Designing a minibinder for a Leptospira histidine kinase-like ATPase domain

Our starting design is a helical minibinder of 64 residues that lays its first and third helices against a histidine kinase-like ATPase domain protein from Leptospira vanthielii. Everything said here about structure and binding comes from computational prediction, and none of it has been measured.

The target: MEPNTEKVVKIPNNLDSLSLVRQEVKTFLIDDFPLDAVGKVIFCIDEIVTNIIEHGFPNKTNSLIQVRMIKTSKDLKFIITDSGIPFDPTKKKSDTWKHLYESGSDGGFGLRSVKKIMTVEYKRLVAESLNELTLSYTRINR

The starting binder: DEEDVKKYARFILGLFLKYFDTIMAVTGNPEKVEKAMEKFAEDLAKAQSEDELDEAVDKLLKSD

Folding the sequences together gives this model.
Amino acid sequence: MEPNTEKVVKIPNNLDSLSLVRQEVKTFLIDDFPLDAVGKVIFCIDEIVTNIIEHGFPNKTNSLIQVRMIKTSKDLKFIITDSGIPFDPTKKKSDTWKHLYESGSDGGFGLRSVKKIMTVEYKRLVAESLNELTLSYTRINR
Amino acid sequence: DEEDVKKYARFILGLFLKYFDTIMAVTGNPEKVEKAMEKFAEDLAKAQSEDELDEAVDKLLKSD
């Protein structure tokens, strides 16, 4: 059985917090994973956290986003929870490039890219009034 | 049509500038990032269908 290493970062729900999250994720991964994999994971975390901040808190000012990071020698998992309104970013189906171009919106681009890099699962924790996104890195590259 | 695929290719390249900015910030390797951008742009420019556009994206994101 391989031991887990875990770290939890809590950030306020504003875009100024993205640089902190990026640095914490980099520090958590950099010694154990190839730089290109670290870069791709950070891109995914940026897209997900930006999405939460832009869509999850239309009228709230004192909410937190928690990023729980878990690694073994081979596996990565990120559990991102927020107290925002219910919002499942995974419900949007992958669109064709034609549709994305014609809609004039890049709203599906980030998630489409995240899904090509990581496995994404959403839960609404109703009793706690929390959204939970779980991101798993599915590549076996060391 | 062929003009539409070229419009989509330029659109896709524009969207992925954010991705390359992130990779640059993390890796600090401009030569490697520039080569990856050039290869991606070449693959997008050669694409003749949406499937080939998506193959170029897959090659970039799932690269070994």
């Amino acid at each position: 059985m391989e031991p887990n290493t875990e770290k939890v970062v809590k950030i306020p729900n504003n875009l100024d917090s993205l640089s902190l999250v990026r640095q914490e994720v980099k520090t958590f991964l950099i010694d154990d994973f190839p730089l290109d994999a670290v870069g791709k994971v950070i891109f995914c975390i940026d897209e997900i956290v930006t999405n939460i901040i832009e869509h999850g808190f239309p009228n709230k000012t004192n909410s937190l986003i928690q990023v729980r990071m878990i690694k073994t020698s081979k596996d990565l998992k990120f559990i991102i929870t927020d107290s925002g309104i219910p919002f499942d970013p995974t419900k949007k189906k992958s669109d064709t490039w034609k549709h994305l171009y014609e809609s004039g919106s890049d709203g599906g681009f980030g998630l489409r890219s995240v899904k090509k890099i990581m496995t994404v699962e959403y839960k609404r924790l109703v009793a706690e009034s929390l959204n939970e996104l779980t991101l798993s890195y599915t590549r076996i590259n060391r | 049509d062929e003009e539409d695929v070229k419009k989509y290719a330029r659109f896709i390249l524009g969207l992925f500038l954010k991705y390359f900015d992130t990779i640059m910030a993390v890796t600090g390797n401009p030569e490697k990032v520039e080569k990856a951008m050039e290869k991606f742009a070449e693959d997008l420019a050669k694409a003749q269908s949406e499937d080939e556009l998506d193959e170029a994206v897959d090659k970039l994101l799932k690269s070994d």

Along the binder's first helix, Lys7, Tyr8, Phe11, Ile12, Leu15 and Phe16 cover a largely aromatic target patch made of Trp97, Lys98, Leu100, Tyr101 and Phe109. Further on, binder Tyr19, Thr22, Ile23, Val26 and Thr27 follow the target helix running from Leu35 to Phe43. The third helix offers acidic side chains to target Arg112 and Lys116, and sets Leu61 against target Ser113, Lys116 and Ile117. Each mutant is made from, and compared with, the best binder so far, which we call the template.

1. How do Lys18Arg, Leu61Arg and Lys62Met alter the way the binder recognises the target? Predicted recognition becomes far worse, and we keep the template. In that template, Lys18 pairs with target Glu47, while Leu61 and Lys62 both lean on target Lys116. The mutant cannot be placed reliably, so we have no new contacts to read. An arginine at 61 would bring positive charge into a partly greasy site beside a lysine, a plausible cost, but any of the three substitutions could contribute.

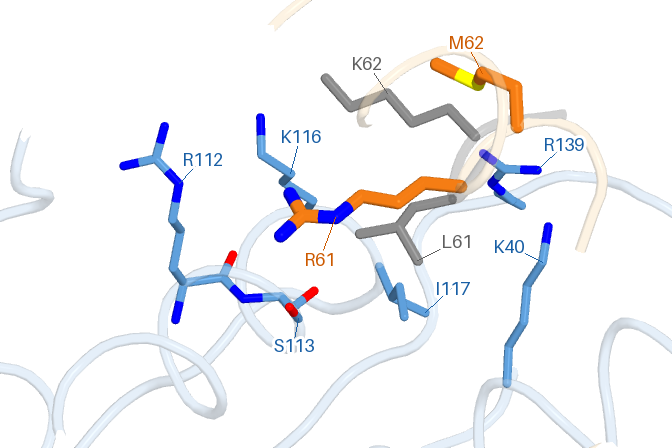
Leu61Arg and Lys62Met laid onto the template's pose near target Lys40, Ser113, Lys116 and Ile117, with old side chains gray, new ones orange and target residues blue. Here and below, any dashes link polar atoms that lie close in one sampled model; the text counts only contacts that most of the models share.

2. Is it correct to say that the Tyr8Thr mutant outperforms the template? Yes, it is predicted to bind better, and it becomes our template. The tyrosine lay against target Lys98 and Tyr101, whereas the smaller threonine touches target Trp97. Binder Asp4 also gains a salt bridge to target Lys98. We may infer that removing the bulky ring lets this end of the helix settle more comfortably.

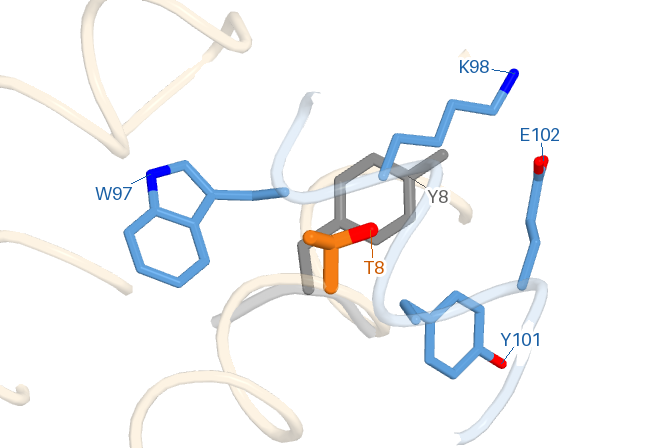
Tyr8Thr beside target Trp97, Lys98, Tyr101 and Glu102.

3. With Lys7Arg, Glu50Asp and Lys62Tyr, in which direction does binding move? Downward in the prediction, so the template stays. Arg7 still rests on target Tyr101. Asp50 keeps the hydrogen bonds to the backbone of target Trp97 and Lys98, but lacks the longer glutamate's salt bridge to target Arg112. Tyr62 exchanges packing on target Lys116 for a hydrogen bond to its backbone, and binder Asp58 and Leu61 lose some packing too. The cost could lie at either end of the third helix.

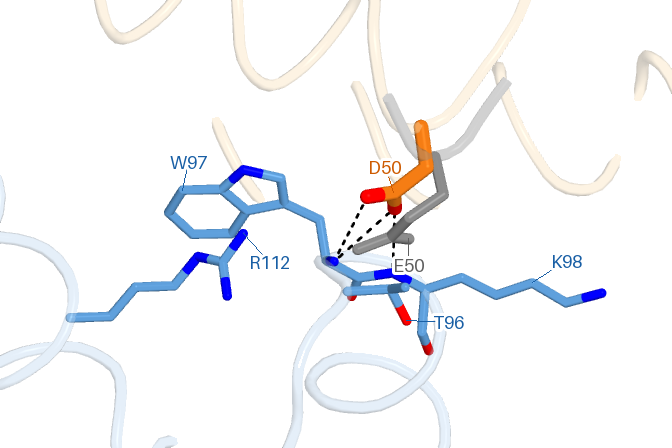
Glu50Asp with target Thr96, Trp97, Lys98 and Arg112.

4. Does Ala25Tyr leave the binder's affinity intact? Yes, predicted affinity is about the same, and we do not adopt the substitution. The alanine only grazes target Lys26, while the tyrosine lies against both that residue and target Arg22. Extra contact with flexible, charged side chains at the rim apparently buys little.

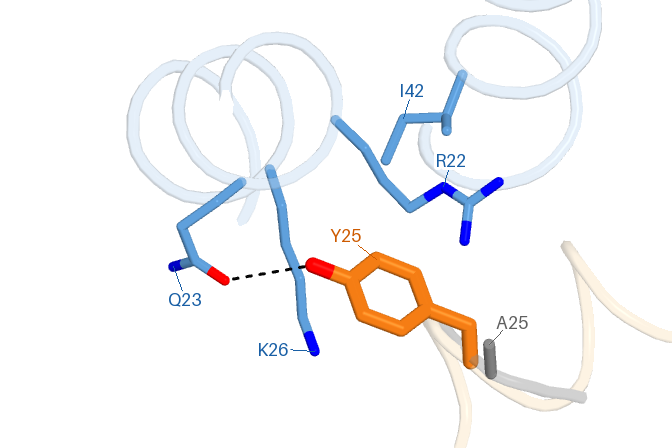
Ala25Tyr near target Arg22, Gln23, Lys26 and Ile42.

5. Can you tell me whether Phe11Trp, Leu15Lys and Phe16Met improve or worsen binding? They improve it in the model, and all three enter the template. Trp11 keeps the phenylalanine's contacts with target Leu100 and Tyr101, and its larger ring also reaches target Phe109. Lys15 packs on Phe109 as the leucine did, while its charged tip finds target Asp106. Met16 stays on Phe109, and binder Ile12 now joins it. Fuller enclosure of that ring and the new salt bridge are both plausible reasons, though we cannot divide the credit.

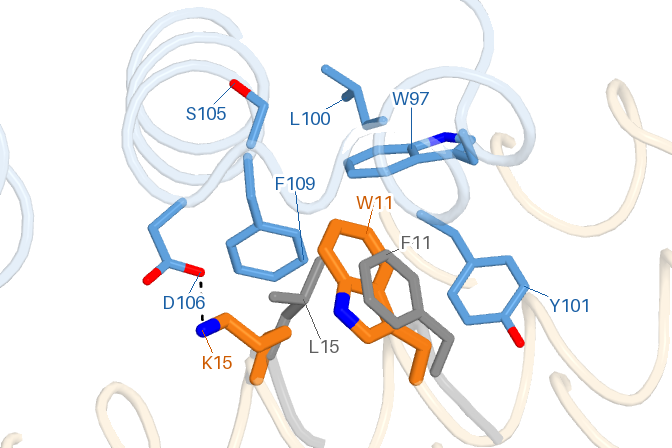
Phe11Trp and Leu15Lys among target Leu100, Tyr101, Asp106 and Phe109.

6. What do Lys7Ala, Ile12Leu and Glu50Asp do to recognition of the target? Predicted recognition is essentially unchanged, and the template stands. Ala7 still touches target Tyr101, Leu12 still spans target Trp97 and Phe109, and Asp50 retains the backbone hydrogen bonds. Glu50 has no salt bridge to target Arg112 in this template, so shortening it may cost little.

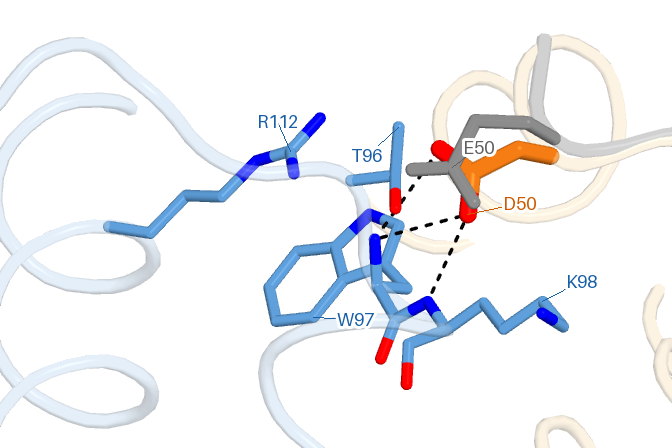
Glu50Asp next to target Thr96, Trp97, Lys98 and Arg112.

7. Would you say that Tyr19Phe outperforms the template? No, the two are predicted to be on a par, and we keep the tyrosine. Either ring packs against target Lys40 and Phe43. This suggests that the ring does the work and the hydroxyl is dispensable.

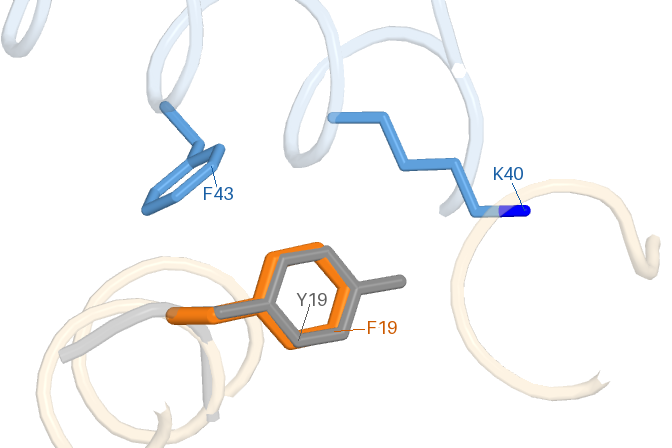
Tyr19Phe against target Lys40 and Phe43.

8. Which way does binding go with Tyr19Phe, Ile23Arg and Glu50Asp? It is predicted to deteriorate, and none is carried forward. Phe19 and Asp50 keep the usual partners. Arg23 gains a salt bridge to target Asp36 but gives up the isoleucine's packing on target Lys40, while binder Val26 and Thr27 slip off target Leu35, Val38 and Gly39. Since the other two substitutions were tolerated earlier, we might suspect the arginine, though only in this combination.

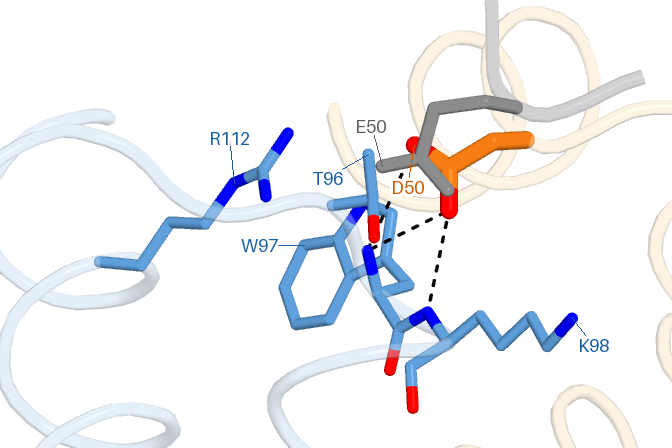
Glu50Asp facing target Thr96, Trp97, Lys98 and Arg112.

9. Does affinity survive Thr8Arg, Asp58Leu and Leu61Met intact? No, predicted affinity drops sharply, and we stay with the template. Arg8 leaves target Trp97 for Lys98 and Tyr101, much like the original tyrosine, and binder Asp4 loses its salt bridge to Lys98. Leu58 touches target Lys116 but cannot pair with its charge as aspartate did. Met61 trades target Ser113 for Phe43. The lost salt bridges offer a likely explanation, and position 8 again seems to suit a small residue.

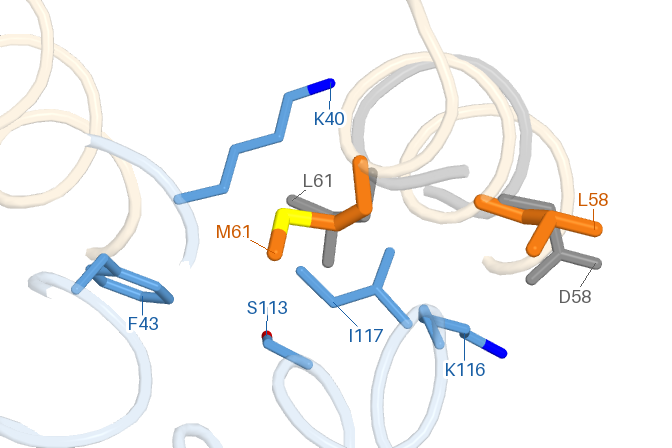
Asp58Leu and Leu61Met near target Phe43, Ser113, Lys116 and Ile117.

10. Do Ile12Leu, Lys15Glu and Glu50Lys improve or worsen binding? They worsen it greatly in the prediction, and the template remains. No dependable binding mode emerges, so we must reason from the old contacts. Leu12 was tolerated before, but Glu15 puts an acid where lysine paired with target Asp106. Lys50 removes the carboxylate that accepts hydrogen bonds from the backbone of target Trp97 and Lys98, something an amino group cannot do. Either charge reversal could matter.

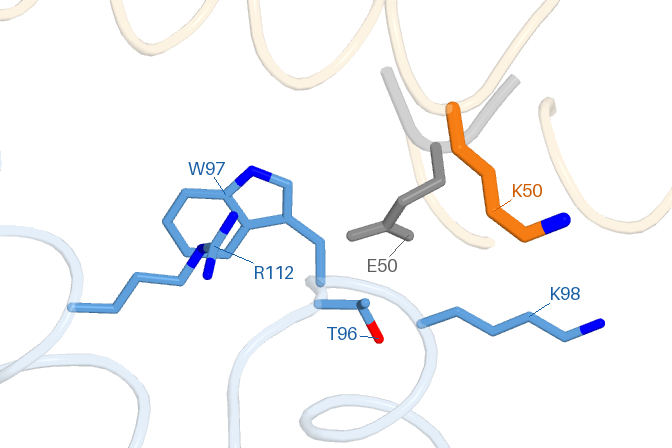
Glu50Lys with target Thr96, Trp97, Lys98 and Arg112.

11. How does Gln48Arg change the way the binder recognises the target? Predicted recognition hardly changes, and we keep the glutamine. Position 48 lies in a binder loop, where neither side chain makes lasting contact with the target, so the added charge presumably has nothing to act on.

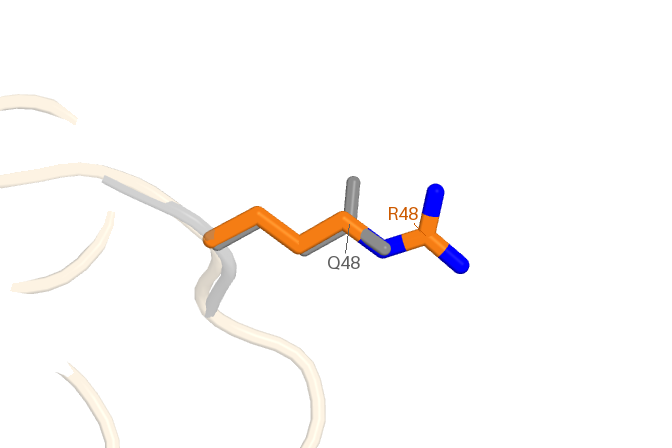
Gln48Arg, with no target residue close enough to be drawn.

12. Is it fair to say that the mutant with Glu50Asp, Asp54Glu and Leu61Tyr beats the template? No, it is predicted to underperform, and we set it aside. Asp50 keeps its backbone hydrogen bonds, and Glu54 still bonds to target Trp97, Arg112 and Lys116. Tyr61 retains the leucine's partners and adds a hydrogen bond to target Ser113. However, binder Asp58 loses packing on Lys116, and binder Asp64 approaches the like charge of target Asp36. Larger side chains may displace the helix, though the contacts give no clear answer.

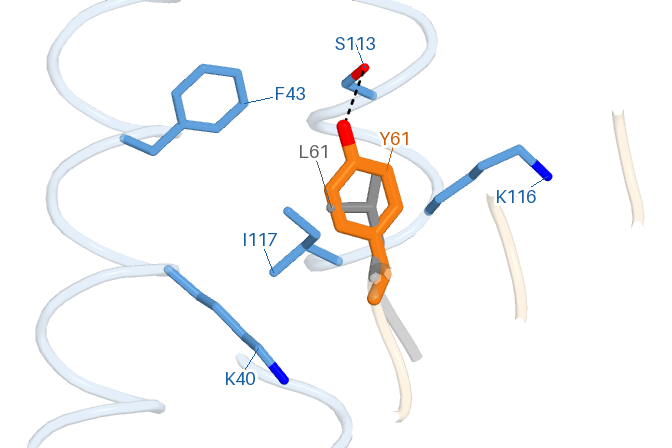
Leu61Tyr among target Lys40, Phe43, Ser113, Lys116 and Ile117.

13. In which direction does Lys62Arg shift binding? Steeply downward in the model, so the lysine stays. Lys62 packs on target Lys116 despite their like charges, whereas arginine only brushes Lys116 and Lys40. On the first helix, binder Lys18 loses its salt bridge to target Glu47, and Tyr19 and Thr22 lose target Lys40 and Ile42 respectively. This substitution keeps the charge yet seems to disturb the wider fit, for reasons the local contacts do not reveal.

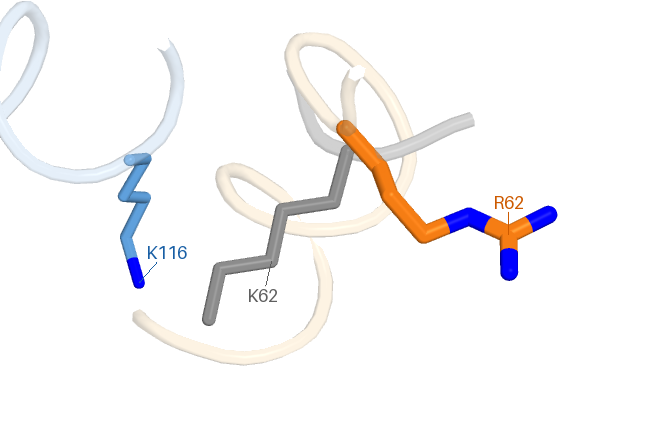
Lys62Arg beside target Lys116.

14. Do Lys7Ile, Met16Phe and Val57Leu leave affinity intact? No, predicted affinity falls, and the template is retained. All three keep their target partners: Tyr101 for position 7, Phe109 for 16, and Trp97 and Lys116 for 57. Yet binder Ile12 loses target Phe109, and binder Asp58 no longer packs on Lys116. Extra bulk at 16 or 57 may push these neighbours away.

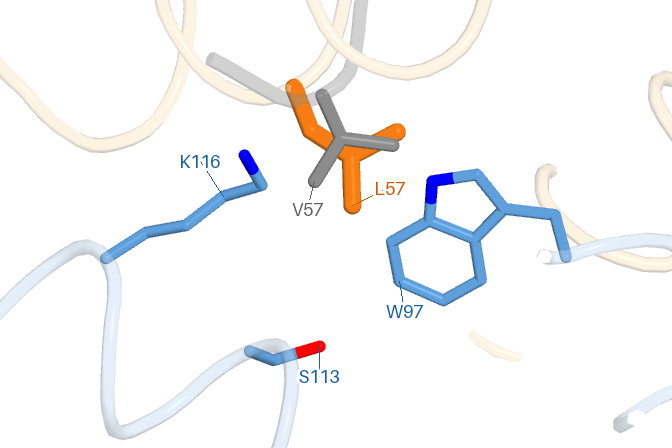
Val57Leu near target Trp97, Ser113 and Lys116.

15. Are Tyr19Trp, Ala25Val and Glu50Asp a help or a hindrance to binding? They are a large hindrance in the prediction, and we adopt none. Val25 skims target Lys26 as alanine did, and Asp50 keeps its contacts. Trp19 still touches target Lys40 and Phe43 and now reaches Ile117, while binder Ile23 loses Lys40. The double ring may be too large here, although such modest contact changes do not fully explain the drop.

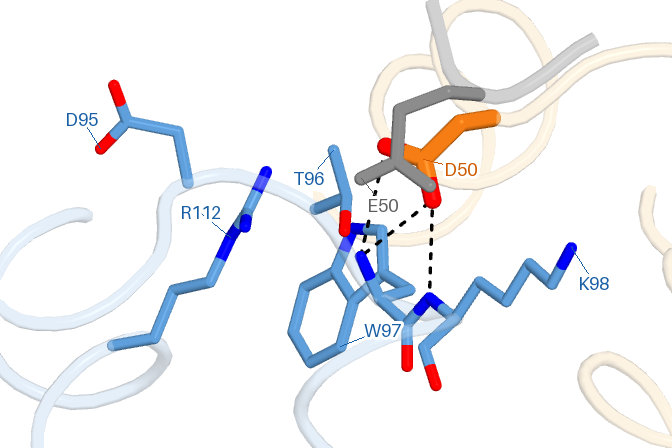
Glu50Asp alongside target Asp95, Thr96, Trp97, Lys98 and Arg112.

16. How do Tyr19His, Lys62His and Ser63Ala affect recognition? Predicted recognition is much poorer, and the template holds. His19 stays on target Phe43 but leaves Lys40 and hydrogen bonds to Glu47, which loses its salt bridge with binder Lys18. His62 adds a bond to the backbone of target Lys116, while Ala63 lacks the serine hydroxyl that bonded to Lys40. Binder Ile23 lets go of Lys40 too, so a weakened hold around that target residue is a reasonable inference.

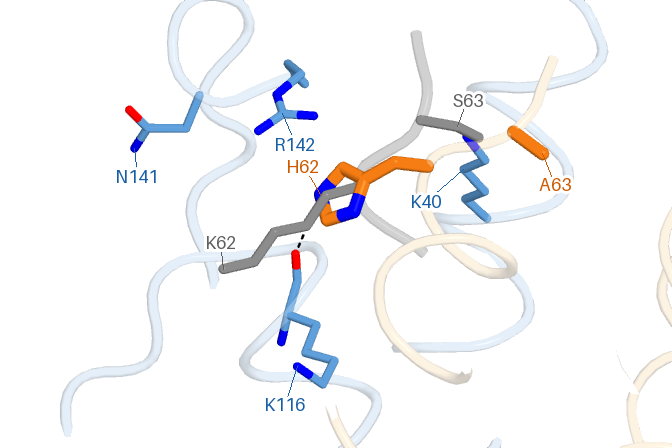
Lys62His and Ser63Ala near target Lys40, Lys116, Asn141 and Arg142.

17. Is it correct that the mutant with Lys15Glu, Ile23Arg and Asp58Thr outperforms the template? No, predicted performance is level, and we keep the template. Glu15 loses the salt bridge to target Asp106 but still packs on Phe109. Arg23 pairs with target Asp36, this time retaining both Gly39 and Lys40. Thr58 replaces the salt bridge to target Lys116 with a hydrogen bond, and binder Glu50 regains target Arg112. Gains may be offsetting losses. Notice that Glu15 can be tolerated, which points to Glu50Lys as the likelier problem in mutant 10.

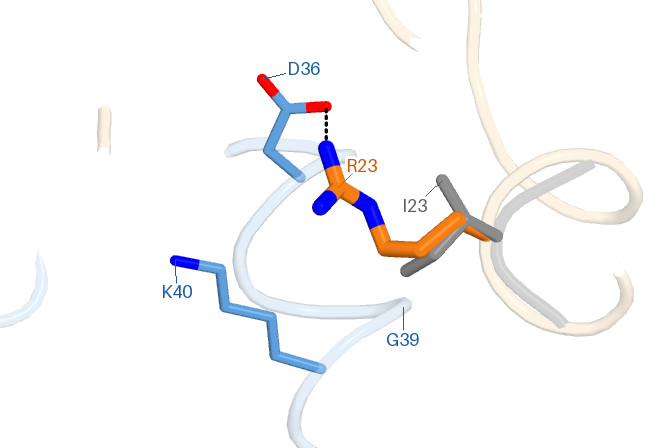
Ile23Arg against target Asp36, Gly39 and Lys40.

The best design overall is mutant 5, which carries Tyr8Thr, Phe11Trp, Leu15Lys and Phe16Met. It is predicted to bind far better than the starting design, with a confidently modelled interface.

Its sequence: DEEDVKKTARWILGKMLKYFDTIMAVTGNPEKVEKAMEKFAEDLAKAQSEDELDEAVDKLLKSD

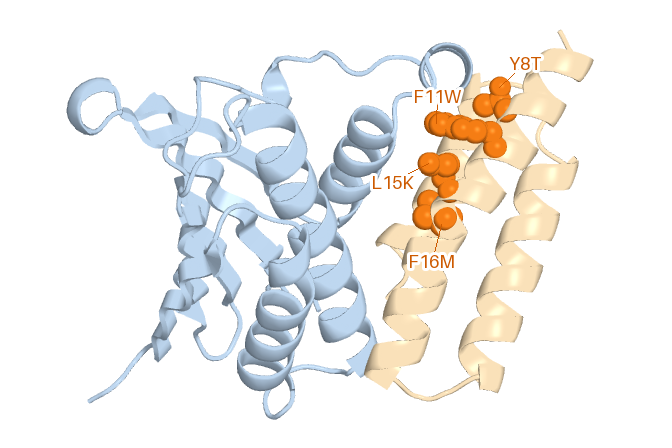
The final complex, with the target pale blue, the binder pale orange and the side chains that differ from the start shown as orange spheres.

So what does this target want from a binder? Around target Trp97, Tyr101 and Phe109, the predictions favor a small residue at binder position 8 and close packing from Trp11, Ile12 and Met16, with leucine tolerated at 12. Lys15 adds a useful-looking but replaceable salt bridge to target Asp106. Against target Lys40 and Phe43, they favor tyrosine or phenylalanine at 19, supported by the packing of binder Thr22, Ile23 and Val26, with Lys18 paired to target Glu47.

On the third helix, the predictions favor an acid at 50 to meet the target backbone at Trp97 and Lys98, preferably glutamate, and Asp54 and a polar residue at 58 facing target Lys116. They also favor keeping binder Val57, Leu61, Lys62 and Ser63. The clearest thing to avoid is arginine at 62, which is predicted to be costly on its own. Bulk at 8 is also disfavored, while lysine at 50, tryptophan or histidine at 19, and replacements for Leu61 are suspect on the evidence of combined substitutions only. Tyrosine at 25 and arginine at 48 bring no predicted gain.